# Nanobody design against a PqqD family protein from an Anaerolineales bacterium

Target sequence: MTETTRQPQIANDLIWRLLDNNAVVVSPHVGEVRVLNGIGTVIWQLLVEKKSPAQIEDFLVANYDVSHADAQKDIQDFIKDLADRGILIWDS

Starting nanobody, numbered sequentially along the chain: QVQLQESGGGLVQAGGSLRLSCAASGSIGSLRIRTWYRQAPGKQREWVATMLGADNLRYASSVEGRFTLSRDNAKNTVYLQMNSLKPEDTAVYYCNLETLSGDYWGQGTQVTVSS

Folding the sequences together gives this model.
């Protein structure tokens, strides 16, 4: 455990499913259903597979039309949004 | 806030060509996937083509070989070159921009192909 490189984790009480290739996630804080779009679902599945944000960045740059800087920011914003909703938590 | 504007539609004879444009404005630093859809009167909206990356282009079988995606990154614009147009290509064509924060849609541009 270190504060400098933290891996986001899926919350233990989370319910989610793929429906028609979109991840459908129930937010534990308010019980709201969040449907991730195609690219959000790709990133979600990588998080389920325990890929680090850096590994996800490399994947996006390799497969999509995005710079490393843009991918890094998008991943950070996505993770923050899900963490604010209680869907992701930081390890420890 | 991202805004999309389609343009380039019109009336063309069968066998002719049109080039559609999808220009995006606003905050553009995010991951962006551009997709063209079309909807003919009385039909469901159908997928036409998607640009996943410069070397990763996908087309519906009904348009493959006739339609070509391209882009101008300086203008944040994706193009759909439509050649060998047929009356069944008549539809309103919509551009979708998929980002991690959500999907954005343009207002559509009418393409009419006369026989």
């Amino acid at each position: 455990m270190t504060e400098t490189t933290r891996q986001p984790q899926i919350a233990n009480d989370l319910i989610w499913r793929l429906l028609d290739n979109n991840a459908v996630v129930v937010s534990p804080h308010v019980g709201e259903v969040r449907v991730l779009n195609g690219i959000g679902t790709v990133i979600w599945q990588l998080l389920v597979e325990k890929k680090s944000p850096a590994q996800i960045e490399d994947f996006l740059v390799a497969n999509y039309d995005v710079s490393h800087a843009d991918a890094q920011k998008d991943i950070q914003d996505f993770i923050k949004d899900l963490a604010d909703r209680g869907i992701l938590i930081w390890d420890s | 806030q991202v805004q999309l504007q389609e343009s380039g539609g019109g009336l063309v004879q069968a066998g002719g060509s049109l080039r559609l444009s999808c220009a995006a404005s606003g905050s553009i630093g995010s991951l962006r996937i551009r997709t063209w859809y079309r909807q003919a009167p009385g039909k469901q909206r159908e997928w036409v083509a998607t640009m996943l990356g410069a070397d990763n282009l996908r087309y519906a079988s009904s348009v493959e070989g006739r339609f070509t995606l391209s882009r101008d990154n300086a203008k944040n614009t994706v193009y759909l070159q439509m050649n060998s147009l047929k009356p069944e290509d008549t539809a309103v064509y919509y551009c979708n921009l998929e980002t991690l924060s959500g999907d954005y849609w343009g207002q559509g541009t009418q393409v009419t192909v006369s026989s």

All structures and binding effects here were predicted by computation, not measured in experiments.

## CDR3 and the target surface from Asn37 to Phe78

Trial 1 made the mutation L100G in the nanobody's CDR3, where Leu100 lay against the target's Ile39, Ile43, Asp74 and Phe78. Predicted binding was far weaker than for the starting design, which remained the baseline. The variant could not be placed reliably on the target. Glycine has no side chain, so it probably left this largely hydrophobic patch uncovered and loosened the loop.

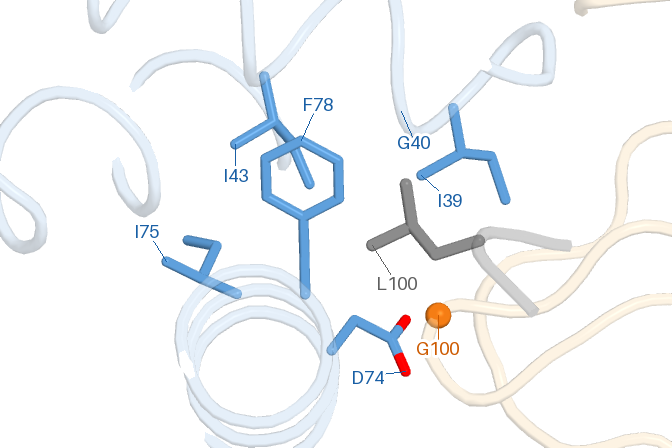
L100G near target Ile39, Ile43, Asp74 and Phe78, with the old side chain gray, the new residue orange and target residues blue. Each close-up shows one of several predicted models, with close polar atoms joined by dashes; some don't hold up in repeat predictions, and the text doesn't count them.

Trial 2 combined L31I, E98W and L100F. In CDR1, Leu31 contacted target Ile39, Leu60, Tyr64 and Val66, and its backbone hydrogen-bonded to Asp74. Glu98 rested on target residues 37–39 and hydrogen-bonded to the backbone of Gly38 and Ile39, while Leu100 covered its hydrophobic patch. The combination ranked far worse, with no dependable binding pose. Tryptophan cannot accept hydrogen bonds as glutamate does, and two new aromatic side chains may have crowded the site.

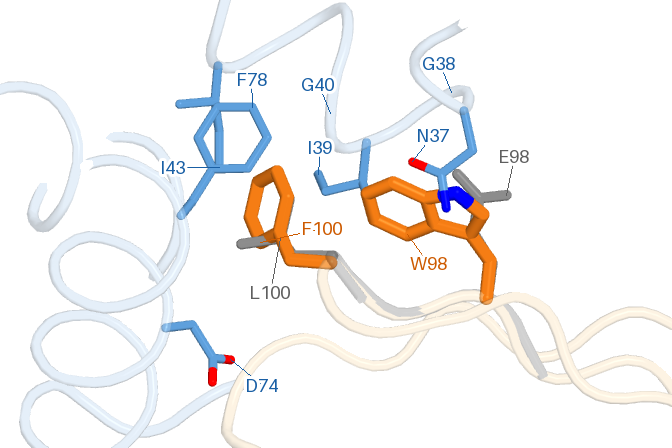
L100F and E98W, overlaid on the earlier design's pose, near target Asn37, Gly38, Ile39 and Phe78.

Trial 3 paired G102S with D103Y. Gly102 only grazed the target's Asn37, and Asp103 hydrogen-bonded to it. The pair came out behind in the prediction, and its position on the target was uncertain. Lost glycine flexibility or the bulk of tyrosine could have disturbed CDR3.

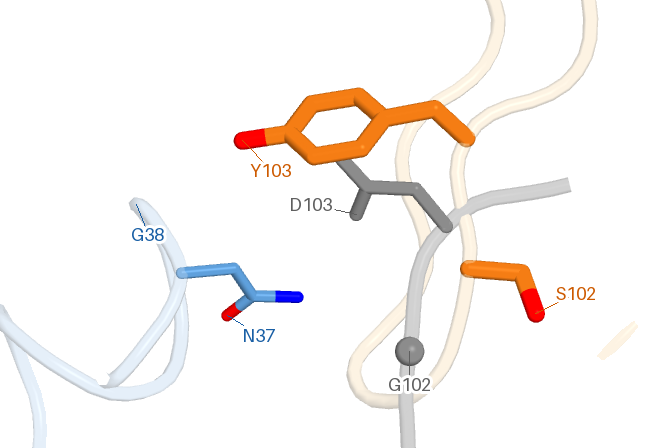
D103Y and G102S near target Asn37 and Gly38.

## CDR2 and the target loop around Tyr64

Trial 4 introduced G53D at a CDR2 glycine that lightly brushed target Tyr64 and Asp65. The mutation was predicted to diminish binding greatly, and no reliable complex emerged. A new negative charge beside the target's Asp65 may have been repelled.

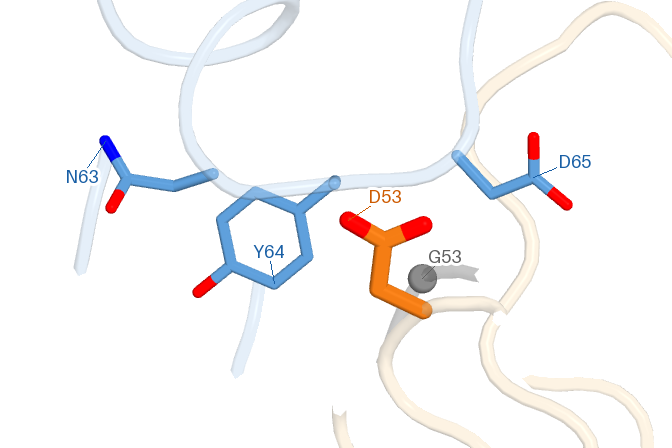
G53D near target Asn63, Tyr64 and Asp65.

Trial 5 tested N56Y, replacing an asparagine in marginal contact with the target's Asn63. It ranked far worse and gave no trustworthy pose. So faint an original contact does not explain the size of the loss.

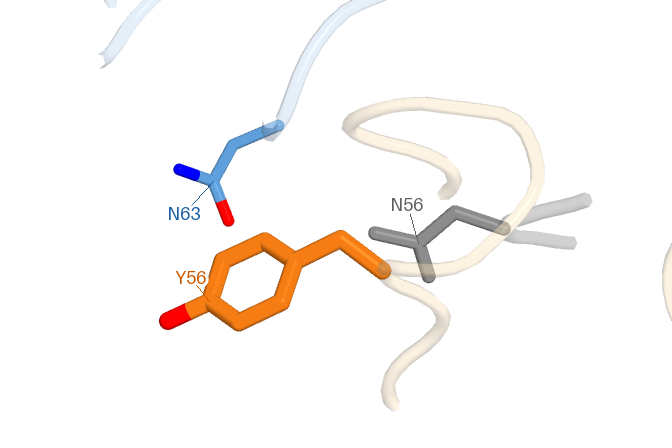
N56Y near target Asn63.

Trial 6 tried G53S, again at the glycine skirting target Tyr64 and Asp65. Predicted binding was stronger, and this variant became the baseline. Ser53 settled against both residues. A small, neutral side chain apparently filled the gap without the charge penalty suspected for aspartate.

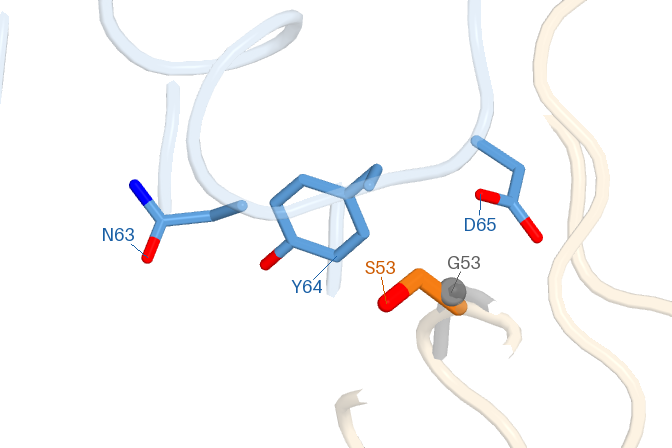
G53S near target Asn63, Tyr64 and Asp65.

## CDR1 and the helix carrying Asp70 and Asp74

Trial 7 brought together L31N, I33L and D103T. Leu31 touched target Ile39, Tyr64 and Val66 and made its backbone bond to Asp74. Ile33 touched Ile39 and Tyr64, and Asp103 bonded to Asn37. The modelled interface deteriorated sharply, leaving no credible pose. Placing a polar asparagine among the hydrophobic neighbours of position 31 was a plausible cause, although it was not tested alone.

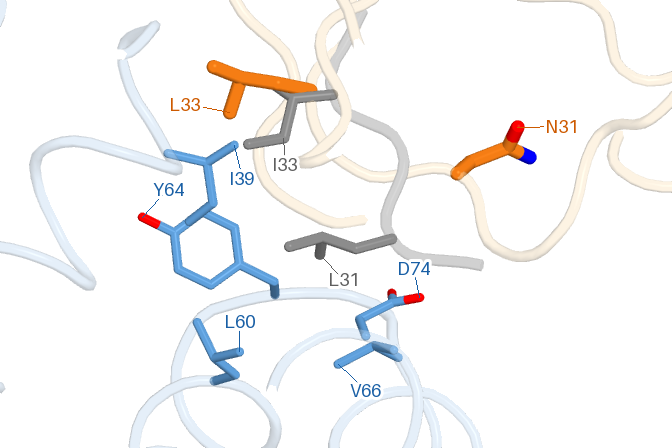
L31N and I33L, overlaid on the earlier design's pose, near target Ile39, Leu60, Tyr64, Val66 and Asp74.

Trial 8 coupled G29K with D103T. Gly29 scarcely reached the target's Asp70, while Asp103 hydrogen-bonded to Asn37. The pair came out far ahead in the prediction, and both mutations entered the baseline.

Lys29 formed a salt bridge with target Asp74, and Thr103 kept the bond to Asn37. Ser30 gained a hydrogen bond to Asp70, Ile33 reached Gly38, and Leu31 packed against Asp74 instead of bonding to it through the backbone. Glu98 lost its contacts with Ile39. Adding a positive charge and removing a negative one probably suited this acidic surface, but the two contributions could not be separated.

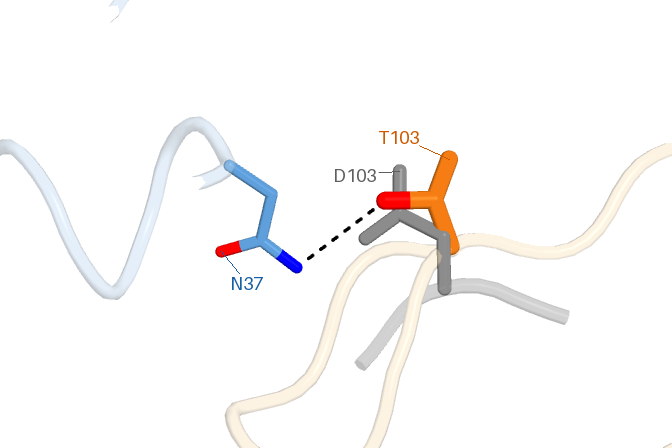
D103T near target Asn37.

Trial 9 made S30N at the serine now bonded to target Asp70. Predicted binding was weaker. Asn30 touched and hydrogen-bonded to Asp74 instead, and the salt bridge from Lys29 to Asp74 disappeared. The earlier Leu31 and Glu98 hydrogen bonds returned, but without making up the difference. The longer side chain may have competed with the lysine for the same aspartate.

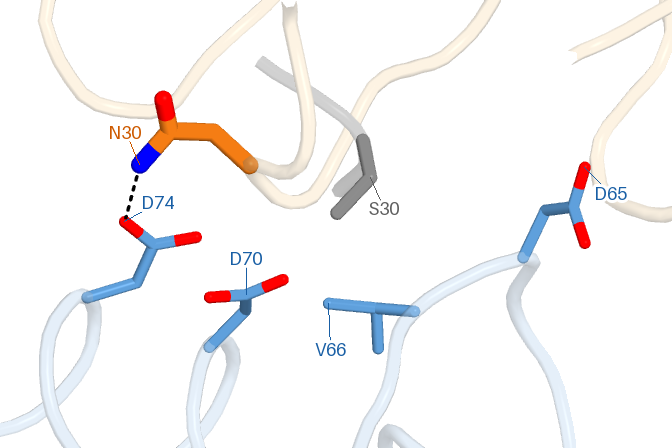
S30N near target Val66, Asp70 and Asp74.

Trial 10 examined R32M, where Arg32 had only a glancing contact with target Tyr64. The variant ranked worse. Met32 did little more than brush Asp65, yet the Lys29 salt bridge was lost and Ser30 switched from Asp70 to Asp74. Arginine may have helped indirectly, through the shape of CDR1 or its positive charge near an acidic target.

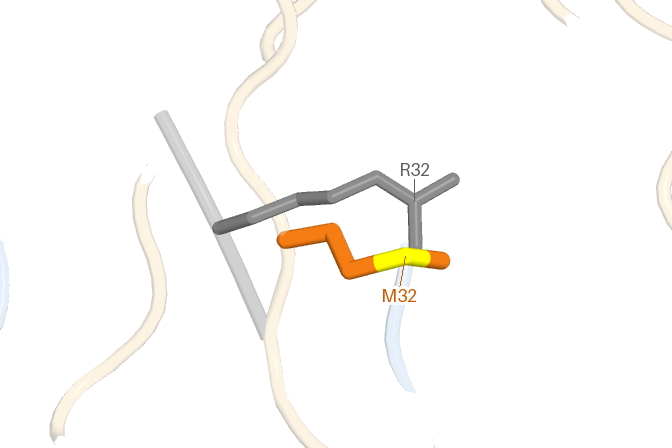
R32M, with no target residue close enough to be drawn.

Trial 11 combined L31Y, T99V and G102V. Leu31 sat among target Ile39, Leu60, Tyr64, Val66 and Asp74, and the backbones of Thr99 and Gly102 both bonded to Asn37. Together the mutations were predicted to diminish binding substantially.

Tyr31 hydrogen-bonded to Asp74 and, backbone to backbone, to Asp65, but no longer reached Leu60. Val99 retained its bond to Asn37 and Val102 did not. The salt bridges from Lys29 to target Asp74 and from Arg34 to target Asp65 were also lost. The new hydrogen bonds apparently could not offset a poorer fit in both loops.

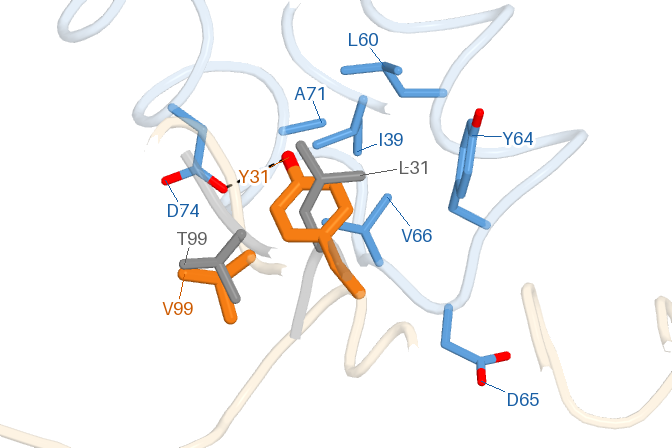
L31Y and T99V with target Ile39, Leu60, Tyr64, Asp65, Val66 and Asp74.

Trial 12 paired I33Y with N56S. Ile33 lay against target Gly38, Ile39 and Tyr64. In this baseline, Asn56 hydrogen-bonded to both the side chain and backbone of Asn63. The pair fell far behind in the prediction. Ser56 seemed too short to maintain those bonds, and Tyr33 lost touch with Gly38. The bulky ring may also have shifted CDR1, since Lys29 and Ser30 lost their links to Asp74 and Asp70.

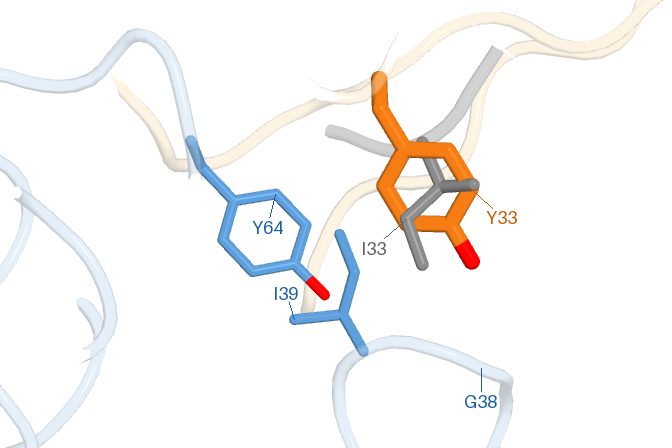
I33Y near target Gly38, Ile39 and Tyr64.

## The surfaces flanking Tyr64

Trial 13 introduced S30V, L52I and S53N. Ser30 bonded to target Asp70, Leu52 leaned on Tyr64, and Ser53 touched Tyr64 and Asp65. Predicted binding was much weaker.

Val30 contacted Asp70 but had no hydroxyl to bond with it. Ile52 stayed on Tyr64, whereas Asn53 left that ring and bonded to the backbone of Asn63. Lys29 gained a salt bridge to target Asp77, and Arg34 lost its bridge to Asp65. The two small serines probably fitted better than their replacements, though no single mutation could be blamed.

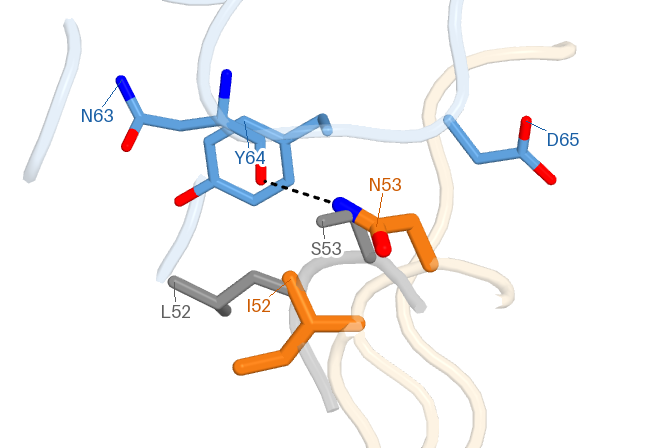
S53N and L52I near target Asn63, Tyr64 and Asp65.

Trial 14 comprised I33N, R58E and T99S. Ile33 contacted target Gly38, Ile39 and Tyr64, Arg58 had no persistent partner on the target, and Thr99 bonded to Asn37 through its backbone. The modelled interface improved, and all three mutations were carried into the baseline.

Asn33 touched only Ile39, Glu58 likewise had no lasting contact, and Ser99 preserved the backbone bond. Ser30 gained contact with Val66, while Arg34 and Ser53 lost their interactions with Asp65. These contacts offered no clear explanation for the gain.

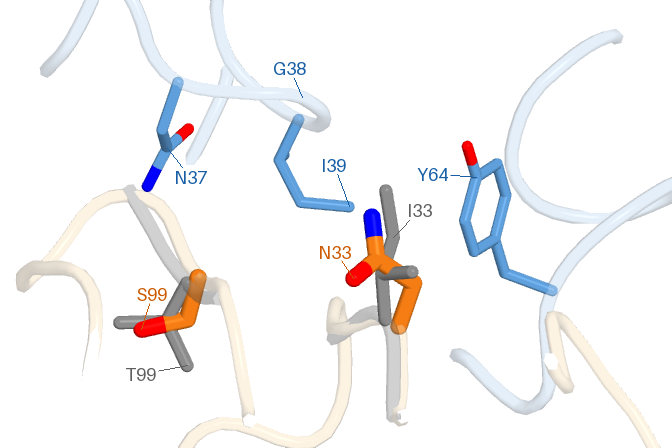
I33N and T99S near target Asn37, Gly38, Ile39 and Tyr64.

Trial 15 tested N33V at the asparagine resting on target Ile39. It came out behind in the prediction. Val33 added contact with Tyr64, but Ser30 lost Val66 and Leu31 lost Leu60. A branched hydrophobic residue here may have kept the rest of CDR1 from seating as well as asparagine allowed.

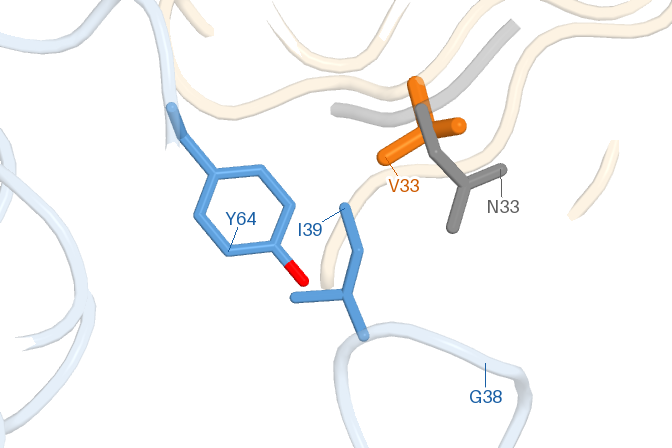
N33V near target Gly38, Ile39 and Tyr64.

Trial 16 combined L52A and G102F. Leu52 lay on the target's Tyr64, and Gly102 made a backbone bond to Asn37. The variant ranked far worse. Both interactions survived, and Arg34 even regained its salt bridge to Asp65, so the contact pattern did not account for the drop. Alanine may have covered the tyrosine less fully, or phenylalanine may have strained CDR3.

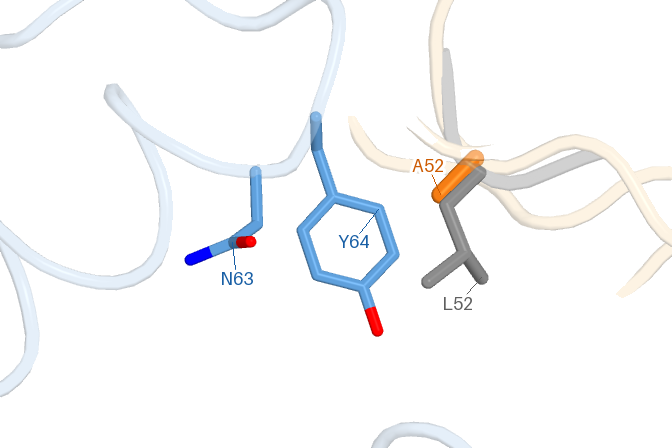
L52A near target Asn63 and Tyr64.

## The Ile39 patch and its rim

Trial 17 made N33I, A54P and L100F. Asn33 touched target Ile39, Ala54 skimmed Asp65, and Leu100 covered Ile39, Ile43, Asp74 and Phe78. The modelled interface deteriorated markedly.

Phe100 had the same partners as leucine, Ile33 reached Tyr64, and Pro54 pressed against Asp65. However, the Lys29 salt bridge was lost, as were the contact of Ser30 with Val66 and the packing of Leu31 on Asp74. Extra bulk or a stiffer CDR2 may have displaced CDR1.

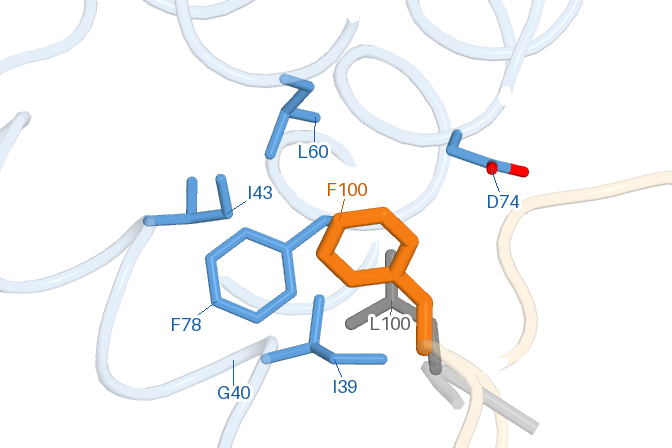
L100F near target Ile39, Ile43, Leu60, Asp74 and Phe78.

Trial 18 paired S30L with L31I. Ser30 touched target Val66 and bonded to Asp70, and Leu31 contacted Ile39, Leu60, Tyr64, Val66 and Asp74. Predicted binding was far weaker.

Leu30 lay against Val66 and Asp70 but gave up the hydrogen bond to Asp70. Ile31 traded Ile39 for Ala71. Both residues made backbone bonds to Asp74, and Glu98 regained contact with Ile39. These additions probably did not compensate for covering an aspartate with a nonpolar side chain and reshaping the packing at position 31.

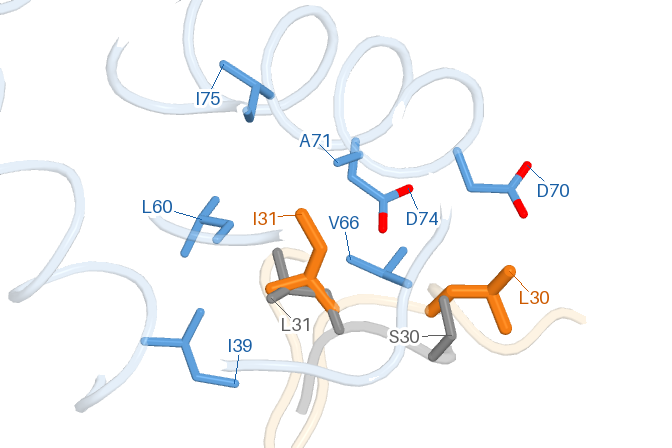
L31I and S30L near target Ile39, Leu60, Val66, Asp70, Ala71 and Asp74.

Trial 19 joined K29P with N33V. Lys29 held the salt bridge to target Asp74, and Asn33 rested on Ile39. The pair was predicted to diminish binding severely.

Pro29 made no lasting contact with the target. Val33 again reached Tyr64, and CDR2 gained contacts with Asp65, but Ser30 lost Val66 and Leu31 lost Leu60 and Asp74. The drop exceeded that of N33V alone, suggesting a further cost from losing the lysine's charge or constraining the loop with proline.

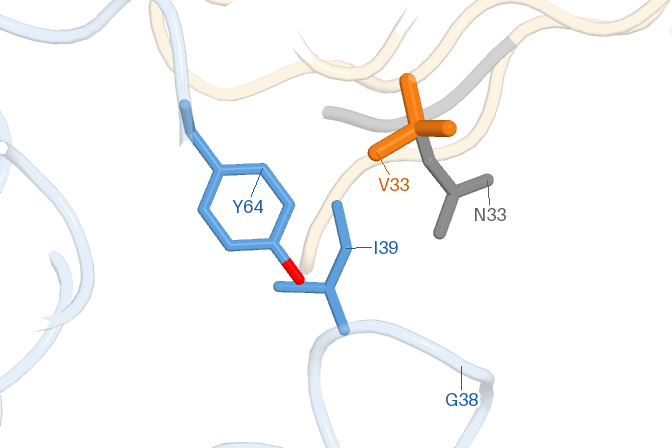
N33V with target Gly38, Ile39 and Tyr64.

## The assembled interface

The best design overall came from trial 14 and carried G29K, I33N, G53S, R58E, T99S and D103T. It ranked far better than the starting nanobody, and its interface was predicted with confidence.

Final sequence: QVQLQESGGGLVQAGGSLRLSCAASGSIKSLRNRTWYRQAPGKQREWVATMLSADNLEYASSVEGRFTLSRDNAKNTVYLQMNSLKPEDTAVYYCNLESLSGTYWGQGTQVTVSS

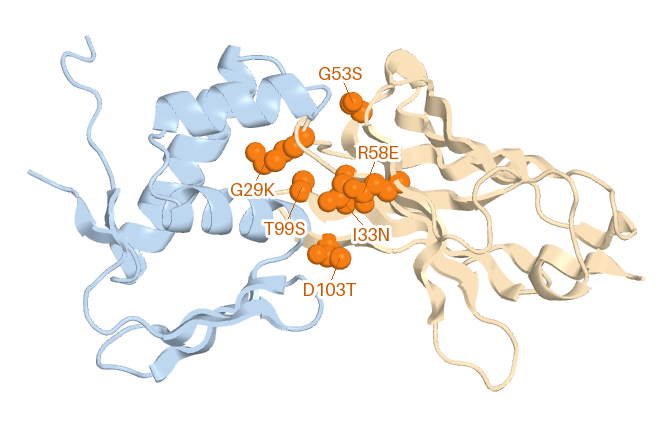
The final complex, with the target pale blue, the nanobody pale orange and side chains that differ from the start as orange spheres.

## What the target wants from a binder

The predictions favored leucines at nanobody positions 31 and 100, covering the hydrophobic surface formed by the target's Ile39, Ile43, Leu60, Tyr64, Val66 and Phe78. Every variant that replaced either one ranked far worse, although only L100G was tested alone. At neighbouring position 33, asparagine was preferred to valine despite touching less of the target.

Along the acidic helix, the predictions favored a positive Lys29 facing target Asp74 and a small hydrogen-bond donor, Ser30, facing Asp70. Arg32 was also worth keeping. Around target residues 63–65, they favored Leu52 and a small, neutral Ser53 against Tyr64, with Asn56 bonding to Asn63 and the framework's Arg71 and Asn73 engaging Asp65. At target Asn37 and Gly38, the preferred design offered hydrogen bonds from Glu98, Thr103 and the backbones of Ser99 and Gly102.

The predictions argued against an acid at position 53, nonpolar residues at 30, and added bulk at 56 or in CDR3, with the caution that many of these were tried only in combination. New contacts did not by themselves improve predicted binding, and they often came at the expense of the hold that CDR1 had on the target's Asp70 and Asp74.